The target was an acetyltransferase from Anaerolinea.

Target sequence: MTSIWIRPAVPEDAPALAQVHVETWRAAYRGIVDDEFLNSLDVAHREERWRQYLTSGESATFVATTDRGQVVGFVNAGAEREGLKPNMGEVYAIYLLPAYHRQGIGMRLMRRAARWLKSQGMRACLVWVLAENLPARRFYEALGGVLSREQNITIGRQILREVAYVWEAIEDLLAED

Starting binder: SDEELIEYMVELFVLAYENNDREAYREYRRAQRRITNEQMDKLYDRLYERFGPEDFEEVIYYFFFYFFPR

The two are predicted to dock like this:
């Protein structure tokens, strides 16, 4: 059995983050996001974006790693994306390689992000999820997220629906292990 | 008009992508949520004209991830 550790990401994690990001997107969104967009995902270009996210100061990233240092998942979080809700944090992305699902690791990543958001003064947290991504929706609901809003999102040439789950008291995500 | 909306969105896209303008990105995404498929096609035709065949697809697909990993 492999122990999983969660730590802040460093810029040197960008290659591993890019690989996990592409793999998990393709796994999670097959049948929802069209193949043209999923096939366009490129690890080298994603790596460059990850170097920017990790050095921008606009967000925080935490990685889940094995004992041997393999990155198997991540969470990225910061201020609510529209900039209109200063006390609202947002989880922008949370992904975990399929082999590591249903082992409590996703919950641990969410809690780590919530702890950081609270340290930044956030009192609430939200996450957007594609309406058709039922496994992710069940995950957020199991963590106590409350369905709030729905809106369109354009991905490539596709218009999809996304919904927001909200924790009005961010402490609800911080329940002790 | 459609023409005015499309030109505005192209300007927002360029500000966001080329000048790292996060507010322009937010405005672009807000507008994008309200457009029709027909308006999106016109927008993408204009972006194709702006960035050319060599860069267009790369630019469009990376723009989704430009400020957020999603």
């Amino acid at each position: 059995m492999t122990s999983i550790w969660i730590r802040p990401a460093v810029p040197e994690d960008a290659p591993a983050l890019a690989q996990v990001h592409v793999e998990t997107w393709r796994a999670a969104y097959r049948g929802i996001v069209d193949d043209e967009f999923l096939n366009s995902l490129d690890v080298a270009h994603r790596e460059e974006r990850w170097r920017q996210y990790l050095t921008s100061g606009e967000s925080a990233t935490f990685v889940a790693t094995t004992d041997r240092g393999q990155v198997v998942g991540f969470v990225n979080a910061g201020a609510e994306r529209e900039g209109l809700k200063p006390n609202m944090g947002e989880v922008y992305a949370i992904y975990l390689l399929p082999a590591y699902h249903r082992q409590g690791i996703g919950m641990r990543l969410m809690r780590r992000a919530a702890r950081w958001l609270k340290s930044q003064g956030m009192r609430a947290c939200l996450v957007w999820v594609l309406a058709e991504n039922l496994p992710a929706r069940r995950f957020y609901e199991a963590l106590g997220g409350v369905l709030s809003r729905e809106q369109n999102i354009t991905i490539g040439r596709q218009i999809l629906r996304e919904v927001a789950y909200v924790w009005e008291a961010i402490e609800d995500l911080l329940a002790e292990d | 008009s459609d023409e005015e909306l499309i030109e505005y969105m192209v300007e927002l896209f360029v500000l966001a992508y080329e000048n790292n303008d996060r507010e322009a990105y937010r405005e672009y995404r807000r507008a994008q949520r309200r457009i029709t498929n027909e308006q999106m096609d016109k927008l993408y035709d204009r972006l194709y004209e702006r960035f050319g065949p060599e860069d267009f697809e790369e630019v469009i697909y990376y723009f989704f991830f430009y400020f957020f990993p999603r």

All structures and binding outcomes here were computed predictions, and none was measured experimentally.

The first mutant, E57Y, replaced a glutamate in the binder's fourth helix that lay near the like charge of target Glu36. Predicted binding was reduced, and the starting binder remained the working design. The tyrosine only grazed target Glu36 and Arg157, so it may have relieved one repulsion at the cost of an attraction to the arginine.

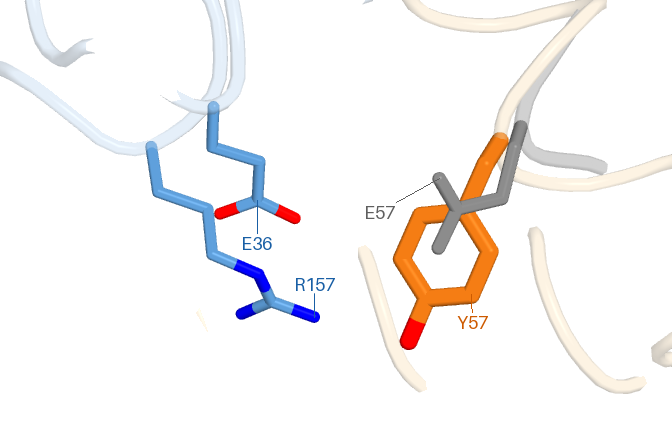
E57Y, with the old side chain in gray, the new one in orange, and target Glu36 and Arg157 in blue. The close-ups each come from a single predicted structure, whose polar contacts are dashed; the discussion ignores those that don't recur across predictions.

Y66S+F68G changed a fourth-helix tyrosine that rested on target Arg49 and a phenylalanine in the terminal loop that lay against target Arg81 and Tyr92. The pair was disfavored by the calculation. The serine hydrogen-bonded to target Arg49 and the glycine kept a backbone hydrogen bond to target Tyr53, but polar contacts apparently could not make up for the lost ring packing.

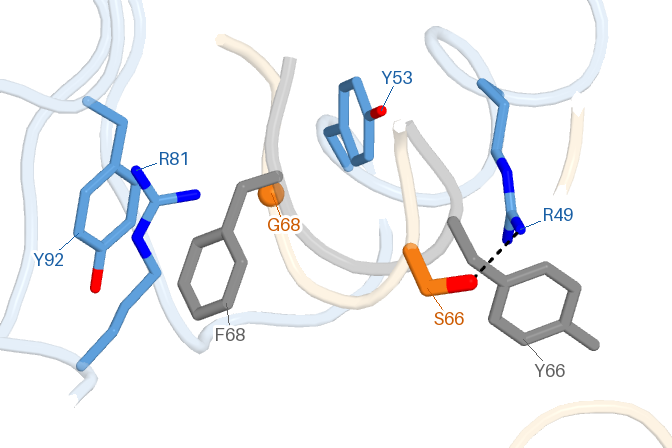
Y66S+F68G with target Arg49, Tyr53, Arg81 and Tyr92.

Next came Y44N+F64I. Binder Tyr44, in the third helix, had hydrogen-bonded to the backbone of target Gly156 and leaned on Arg157, while binder Phe64, in the fourth, met target Trp25, Phe37, Ile153 and Ile155. Predicted affinity fell sharply. The asparagine merely brushed target Thr154, whereas the isoleucine kept all its partners except Phe37. That made losing the tyrosine the likelier cause, though neither replacement was tested alone.

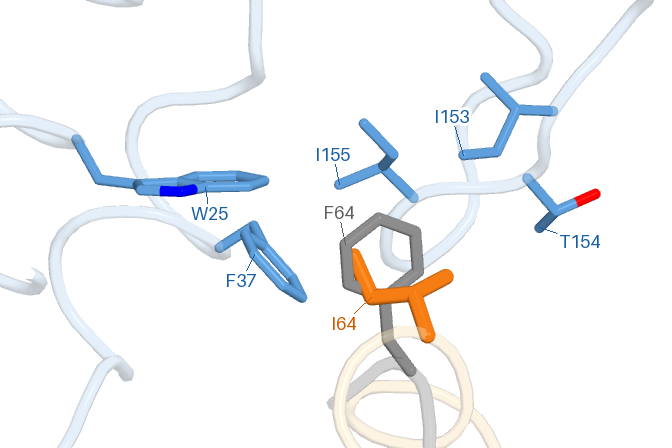
F64I among target Trp25, Phe37, Ile153 and Ile155.

F67Y added a hydroxyl to a binder loop residue that scarcely reached target Tyr53. Predicted binding was essentially unchanged, and the replacement was not kept. The tyrosine made the same glancing contact, its hydroxyl apparently finding no partner.

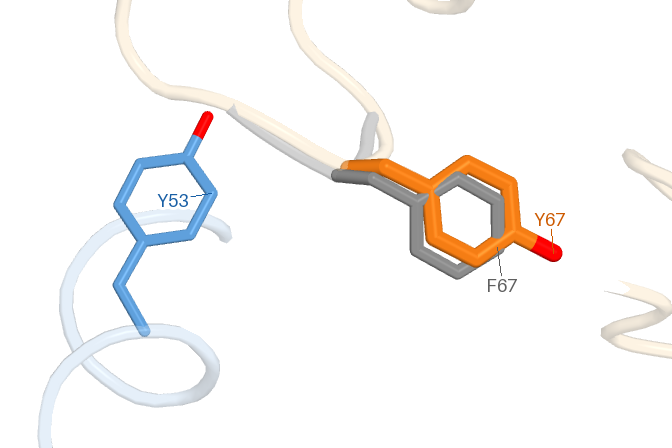
F67Y beside target Tyr53.

P69K replaced a proline in the binder's terminal loop that nestled among target Trp50, Tyr53, Asn76 and Ala93, its backbone hydrogen-bonded to target His21. It was predicted to diminish binding greatly. No reliable bound arrangement emerged, perhaps because a long, charged side chain suited this partly aromatic pocket less well than a compact, rigid ring.

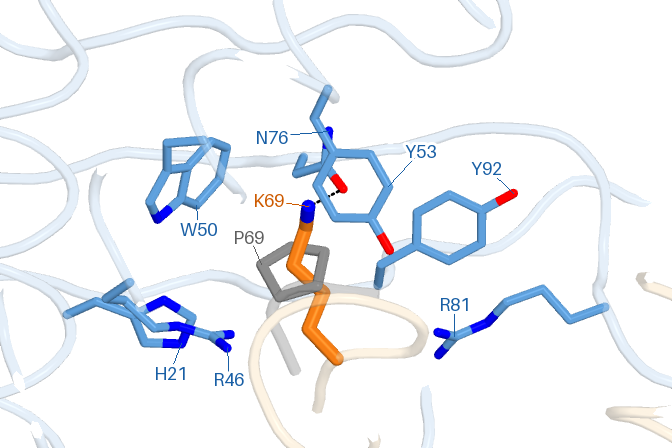
P69K with target His21, Trp50, Tyr53 and Asn76.

In R33N+E58S, the second-helix arginine had formed a salt bridge with target Glu82 and contacted Gln151 and Asn152, and the fourth-helix glutamate had rested on target His45. Predicted affinity held about level, so the working design stood. The serine made no lasting contact, but the asparagine lay against target Asn152 and Ile153 and hydrogen-bonded to the Thr154 backbone, possibly offsetting the losses.

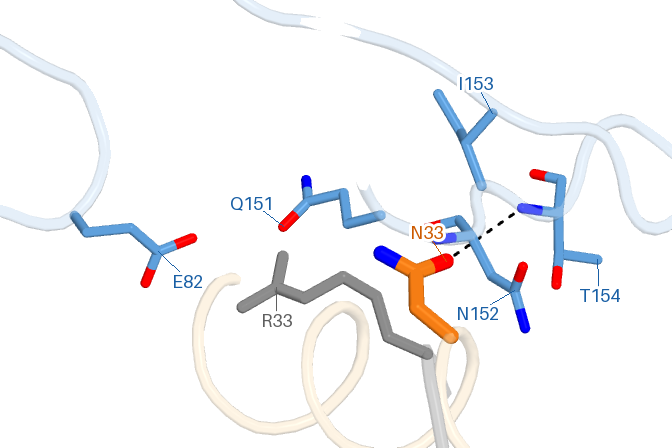
R33N with target Glu82, Asn152, Ile153 and Thr154.

Q32Y+Y61F altered a second-helix glutamine that touched target Thr154 and a fourth-helix tyrosine that hydrogen-bonded to target Glu36 while packing against it, Phe37, Ser40 and Gly156. The mutant was computed to be highly unfavorable and could not be placed with confidence. Either the missing hydroxyl or the added bulk at binder position 32 could have been responsible.

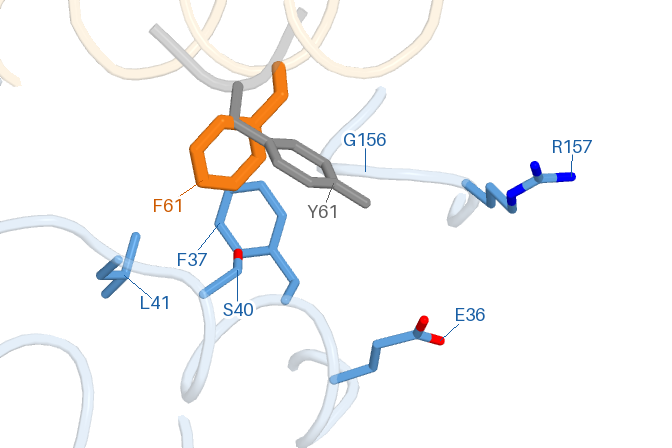
Y61F with target Glu36, Phe37, Ser40 and Gly156.

F65L+F67N replaced binder Phe65, set in the fourth helix among target His21, Trp25, Phe37, Leu41 and Arg46, along with the loop phenylalanine that skimmed target Tyr53. Predicted binding was greatly reduced, leaving no dependable model of the complex. Leucine may have filled the aromatic site poorly, although the asparagine could also have contributed.

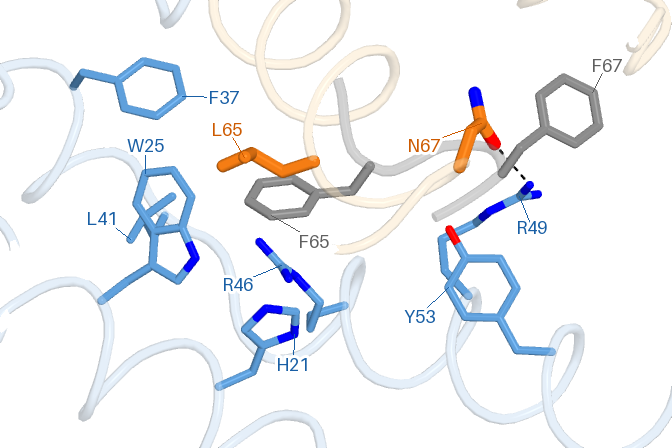
F65L+F67N with target His21, Trp25, Phe37, Leu41, Arg46 and Tyr53.

F56N+P69G changed a fourth-helix phenylalanine at the fringe of target Arg157 and the proline seated against target Trp50 and Tyr53. The calculation strongly disfavored the pair, and the binder's placement became uncertain. Glycine probably emptied the pocket and loosened the loop, while the asparagine might have disturbed the binder's own fold.

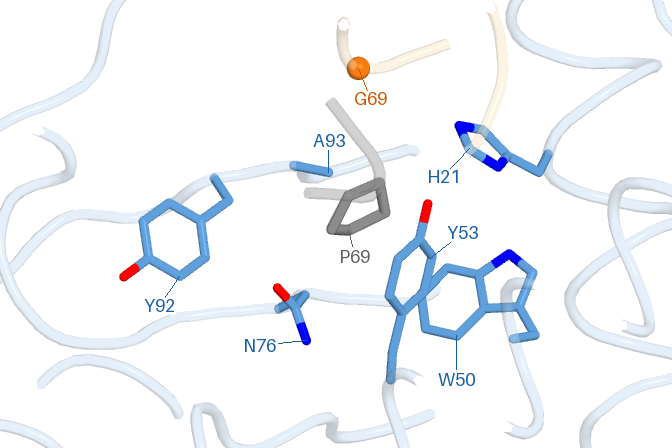
P69G laid onto the earlier design's pose, with target His21, Trp50, Tyr53 and Ala93.

M40F+F64Q replaced a third-helix methionine lying on target Arg157 and the phenylalanine that met target Trp25, Phe37, Ile153 and Ile155. Predicted affinity fell steeply. The new phenylalanine reached target Thr154 and Ile159, but the glutamine made only faint contacts. A polar amide on that hydrophobic patch was a plausible cause, though its effect was not isolated.

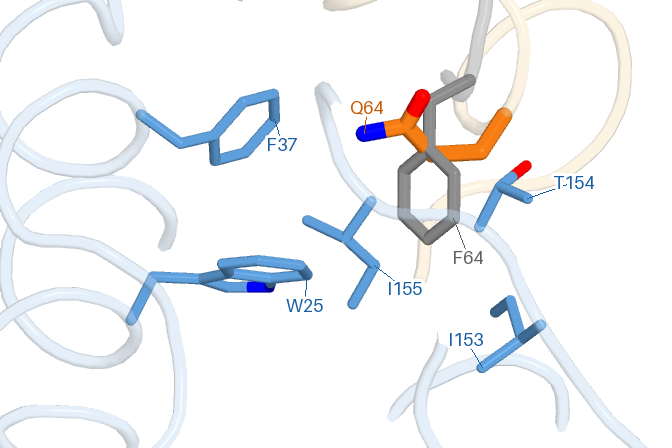
F64Q with target Trp25, Phe37, Ile153 and Ile155.

P69Y put a large aromatic residue where the loop proline had fitted among target Trp50, Tyr53, Asn76 and Ala93. It was computed to be very unfavorable. As with lysine, no trustworthy complex resulted, suggesting that the site depended on proline's size and backbone constraint.

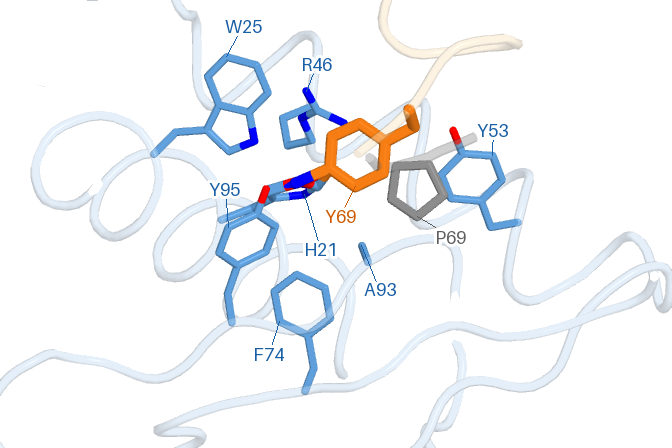
P69Y with target His21, Trp25, Tyr53 and Ala93.

F68Q exchanged the loop phenylalanine that lay against target Arg81 and Tyr92 for a polar residue. This was predicted to diminish binding severely, and the new contacts could not be assigned reliably. Taken with the earlier glycine mutant, it suggested that those target side chains were best met by a flat ring.

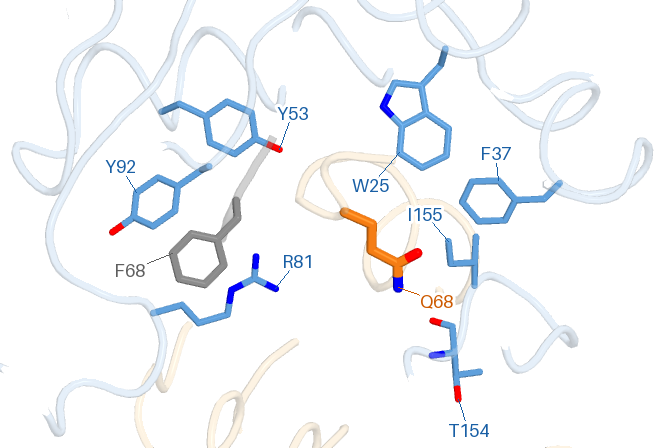
F68Q laid onto the earlier design's pose, with target Tyr53, Arg81 and Tyr92.

M40L placed a branched side chain in the third helix, where methionine had leaned on target Arg157. Predicted binding was improved, and this mutant became the working design. The leucine kept that contact and added target Thr154 and Ile159, probably fitting the surface more fully with less flexibility to lose.

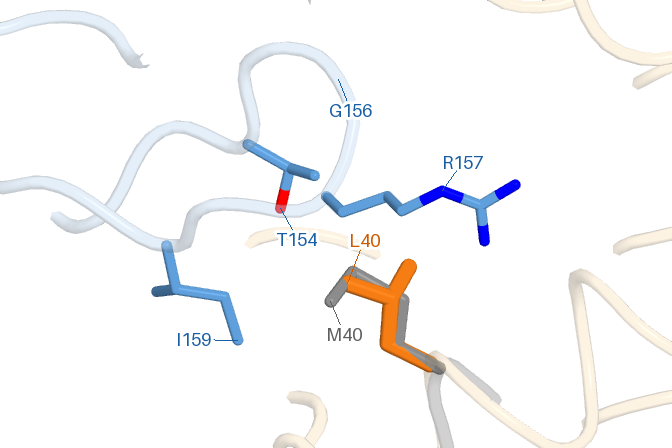
M40L with target Thr154, Arg157 and Ile159.

F67Y was then tried on the M40L background, again at the loop position that brushed target Tyr53. It was computed to be roughly neutral and was not carried forward. The tyrosine stayed peripheral, and a salt bridge that appeared between binder Arg22 and target Glu58 brought no evident gain.

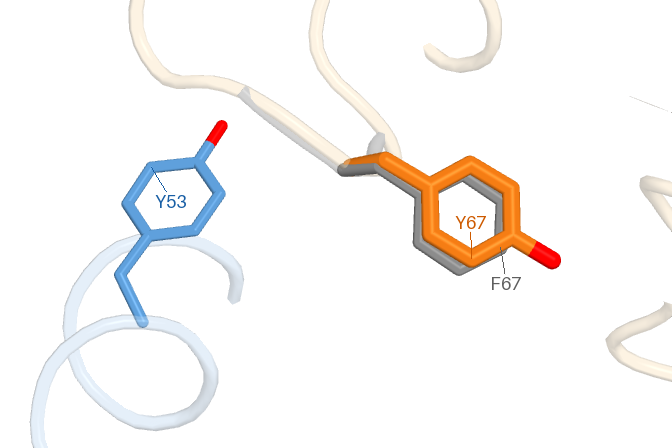
F67Y next to target Tyr53.

Y44K+Y61F replaced the binder tyrosines that hydrogen-bonded to the target's Gly156 backbone and to its Glu36, respectively. Predicted binding was much reduced, with no convincing bound position. Lysine may have been repelled by target Arg157, and phenylalanine lacked the hydroxyl for Glu36, but their shares could not be separated.

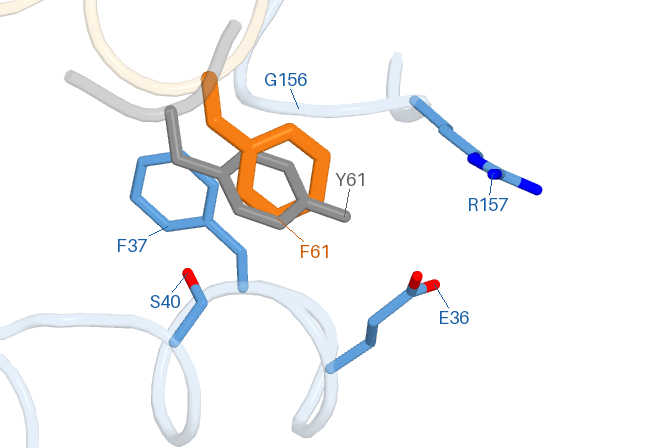
Y61F with target Glu36, Phe37, Ser40, Gly156 and Arg157.

R29S+F64I changed a second-helix arginine that hardly reached target Thr154 and the phenylalanine against target Trp25, Phe37, Ile153 and Ile155. The pair was predicted to boost binding and joined M40L in the working design. The serine had no persistent target contact and the isoleucine packed only against target Ile155, so the contacts did not explain the gain, and neither replacement could be credited alone. Isoleucine's acceptance here did add to the suspicion that Y44N had caused the earlier loss.

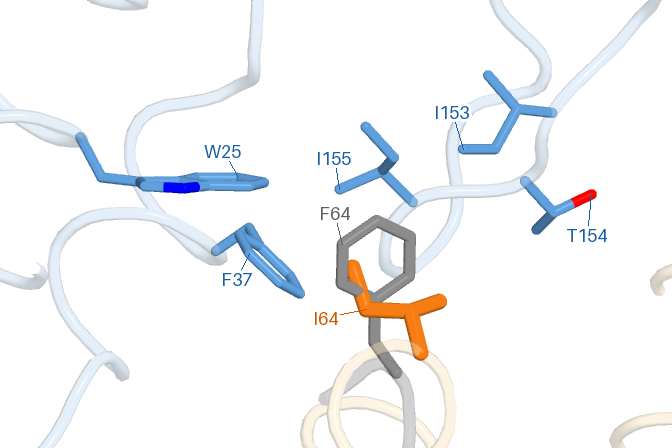
F64I with target Trp25, Phe37, Ile153, Thr154 and Ile155.

In R26K+N37Q, the second-helix arginine had hydrogen-bonded to the backbone of target Arg81 and rested on Glu82, and the third-helix asparagine had grazed target Ile159. Predicted binding was about the same, and neither replacement was kept. The lysine only skimmed target Arg81, as the glutamine did target Arg157 and Ile159, suggesting that the arginine's hydrogen bond was dispensable.

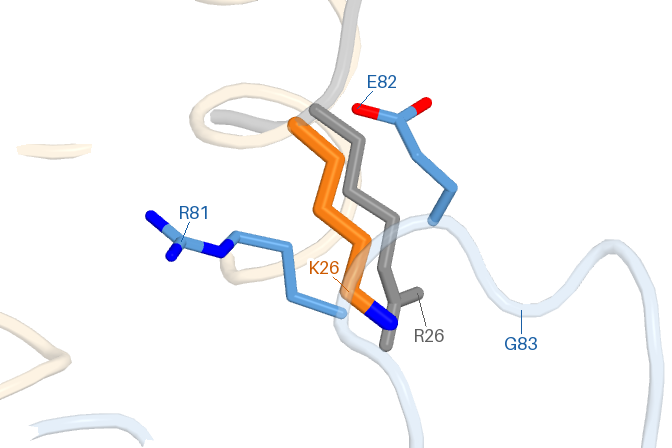
R26K with target Arg81, Glu82 and Gly83.

N20D+P69H changed a binder loop asparagine with no stable target contact and the proline enclosed by target Trp50, Tyr53, Asn76, Tyr92 and Ala93. The mutant was heavily disfavored by the calculation, and its bound geometry was unresolved. The other replacements of this proline pointed to its loss as the likely cause, without excluding an effect of the aspartate.

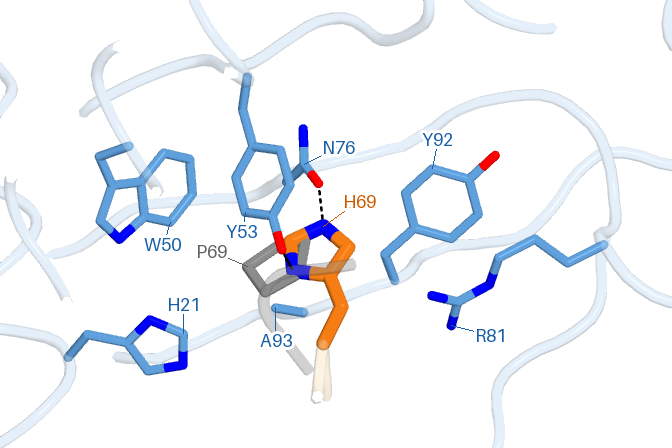
P69H with target His21, Trp50, Tyr53, Asn76, Tyr92 and Ala93.

The best design overall carried R29S+M40L+F64I, with a confidently modelled interface and better predicted binding than the starting binder.

Final sequence: SDEELIEYMVELFVLAYENNDREAYREYSRAQRRITNEQLDKLYDRLYERFGPEDFEEVIYYFIFYFFPR

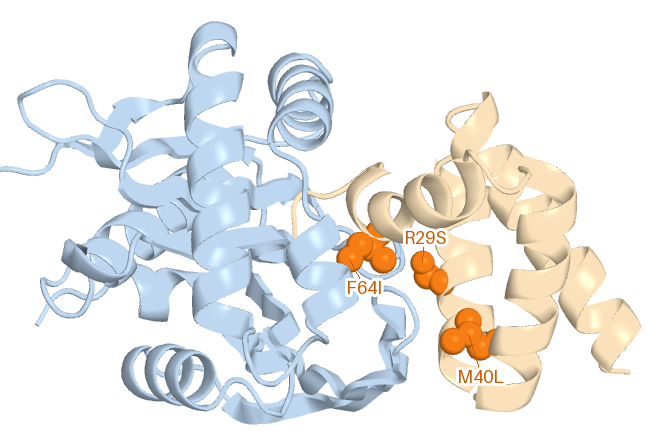
The final complex, with the target in pale blue, the binder in pale orange, and the R29S, M40L and F64I side chains as orange spheres.

For this target, the predictions favored a binder anchored by its fourth helix and terminal loop. The clearest preferences, each supported by single replacements, were compact Pro69 in the pocket around target Trp50 and Tyr53, aromatic Phe68 against target Arg81 and Tyr92, and Leu40 across target Thr154 and Ile159. Paired replacements suggested keeping binder Phe65 against target Trp25 and Phe37, a hydrophobic residue at position 64 beside target Ile155, and tyrosines at 44 and 61 to hydrogen-bond with target Gly156 and Glu36.

Binder positions 26, 29, 33, 37 and 58 tolerated the polar alternatives tried, and position 67 accepted tyrosine, while glutamate was preferred to tyrosine at 57. The calculations argued most firmly against replacing the binder's Pro69, and more broadly against trading its well-packed rings for small or polar side chains.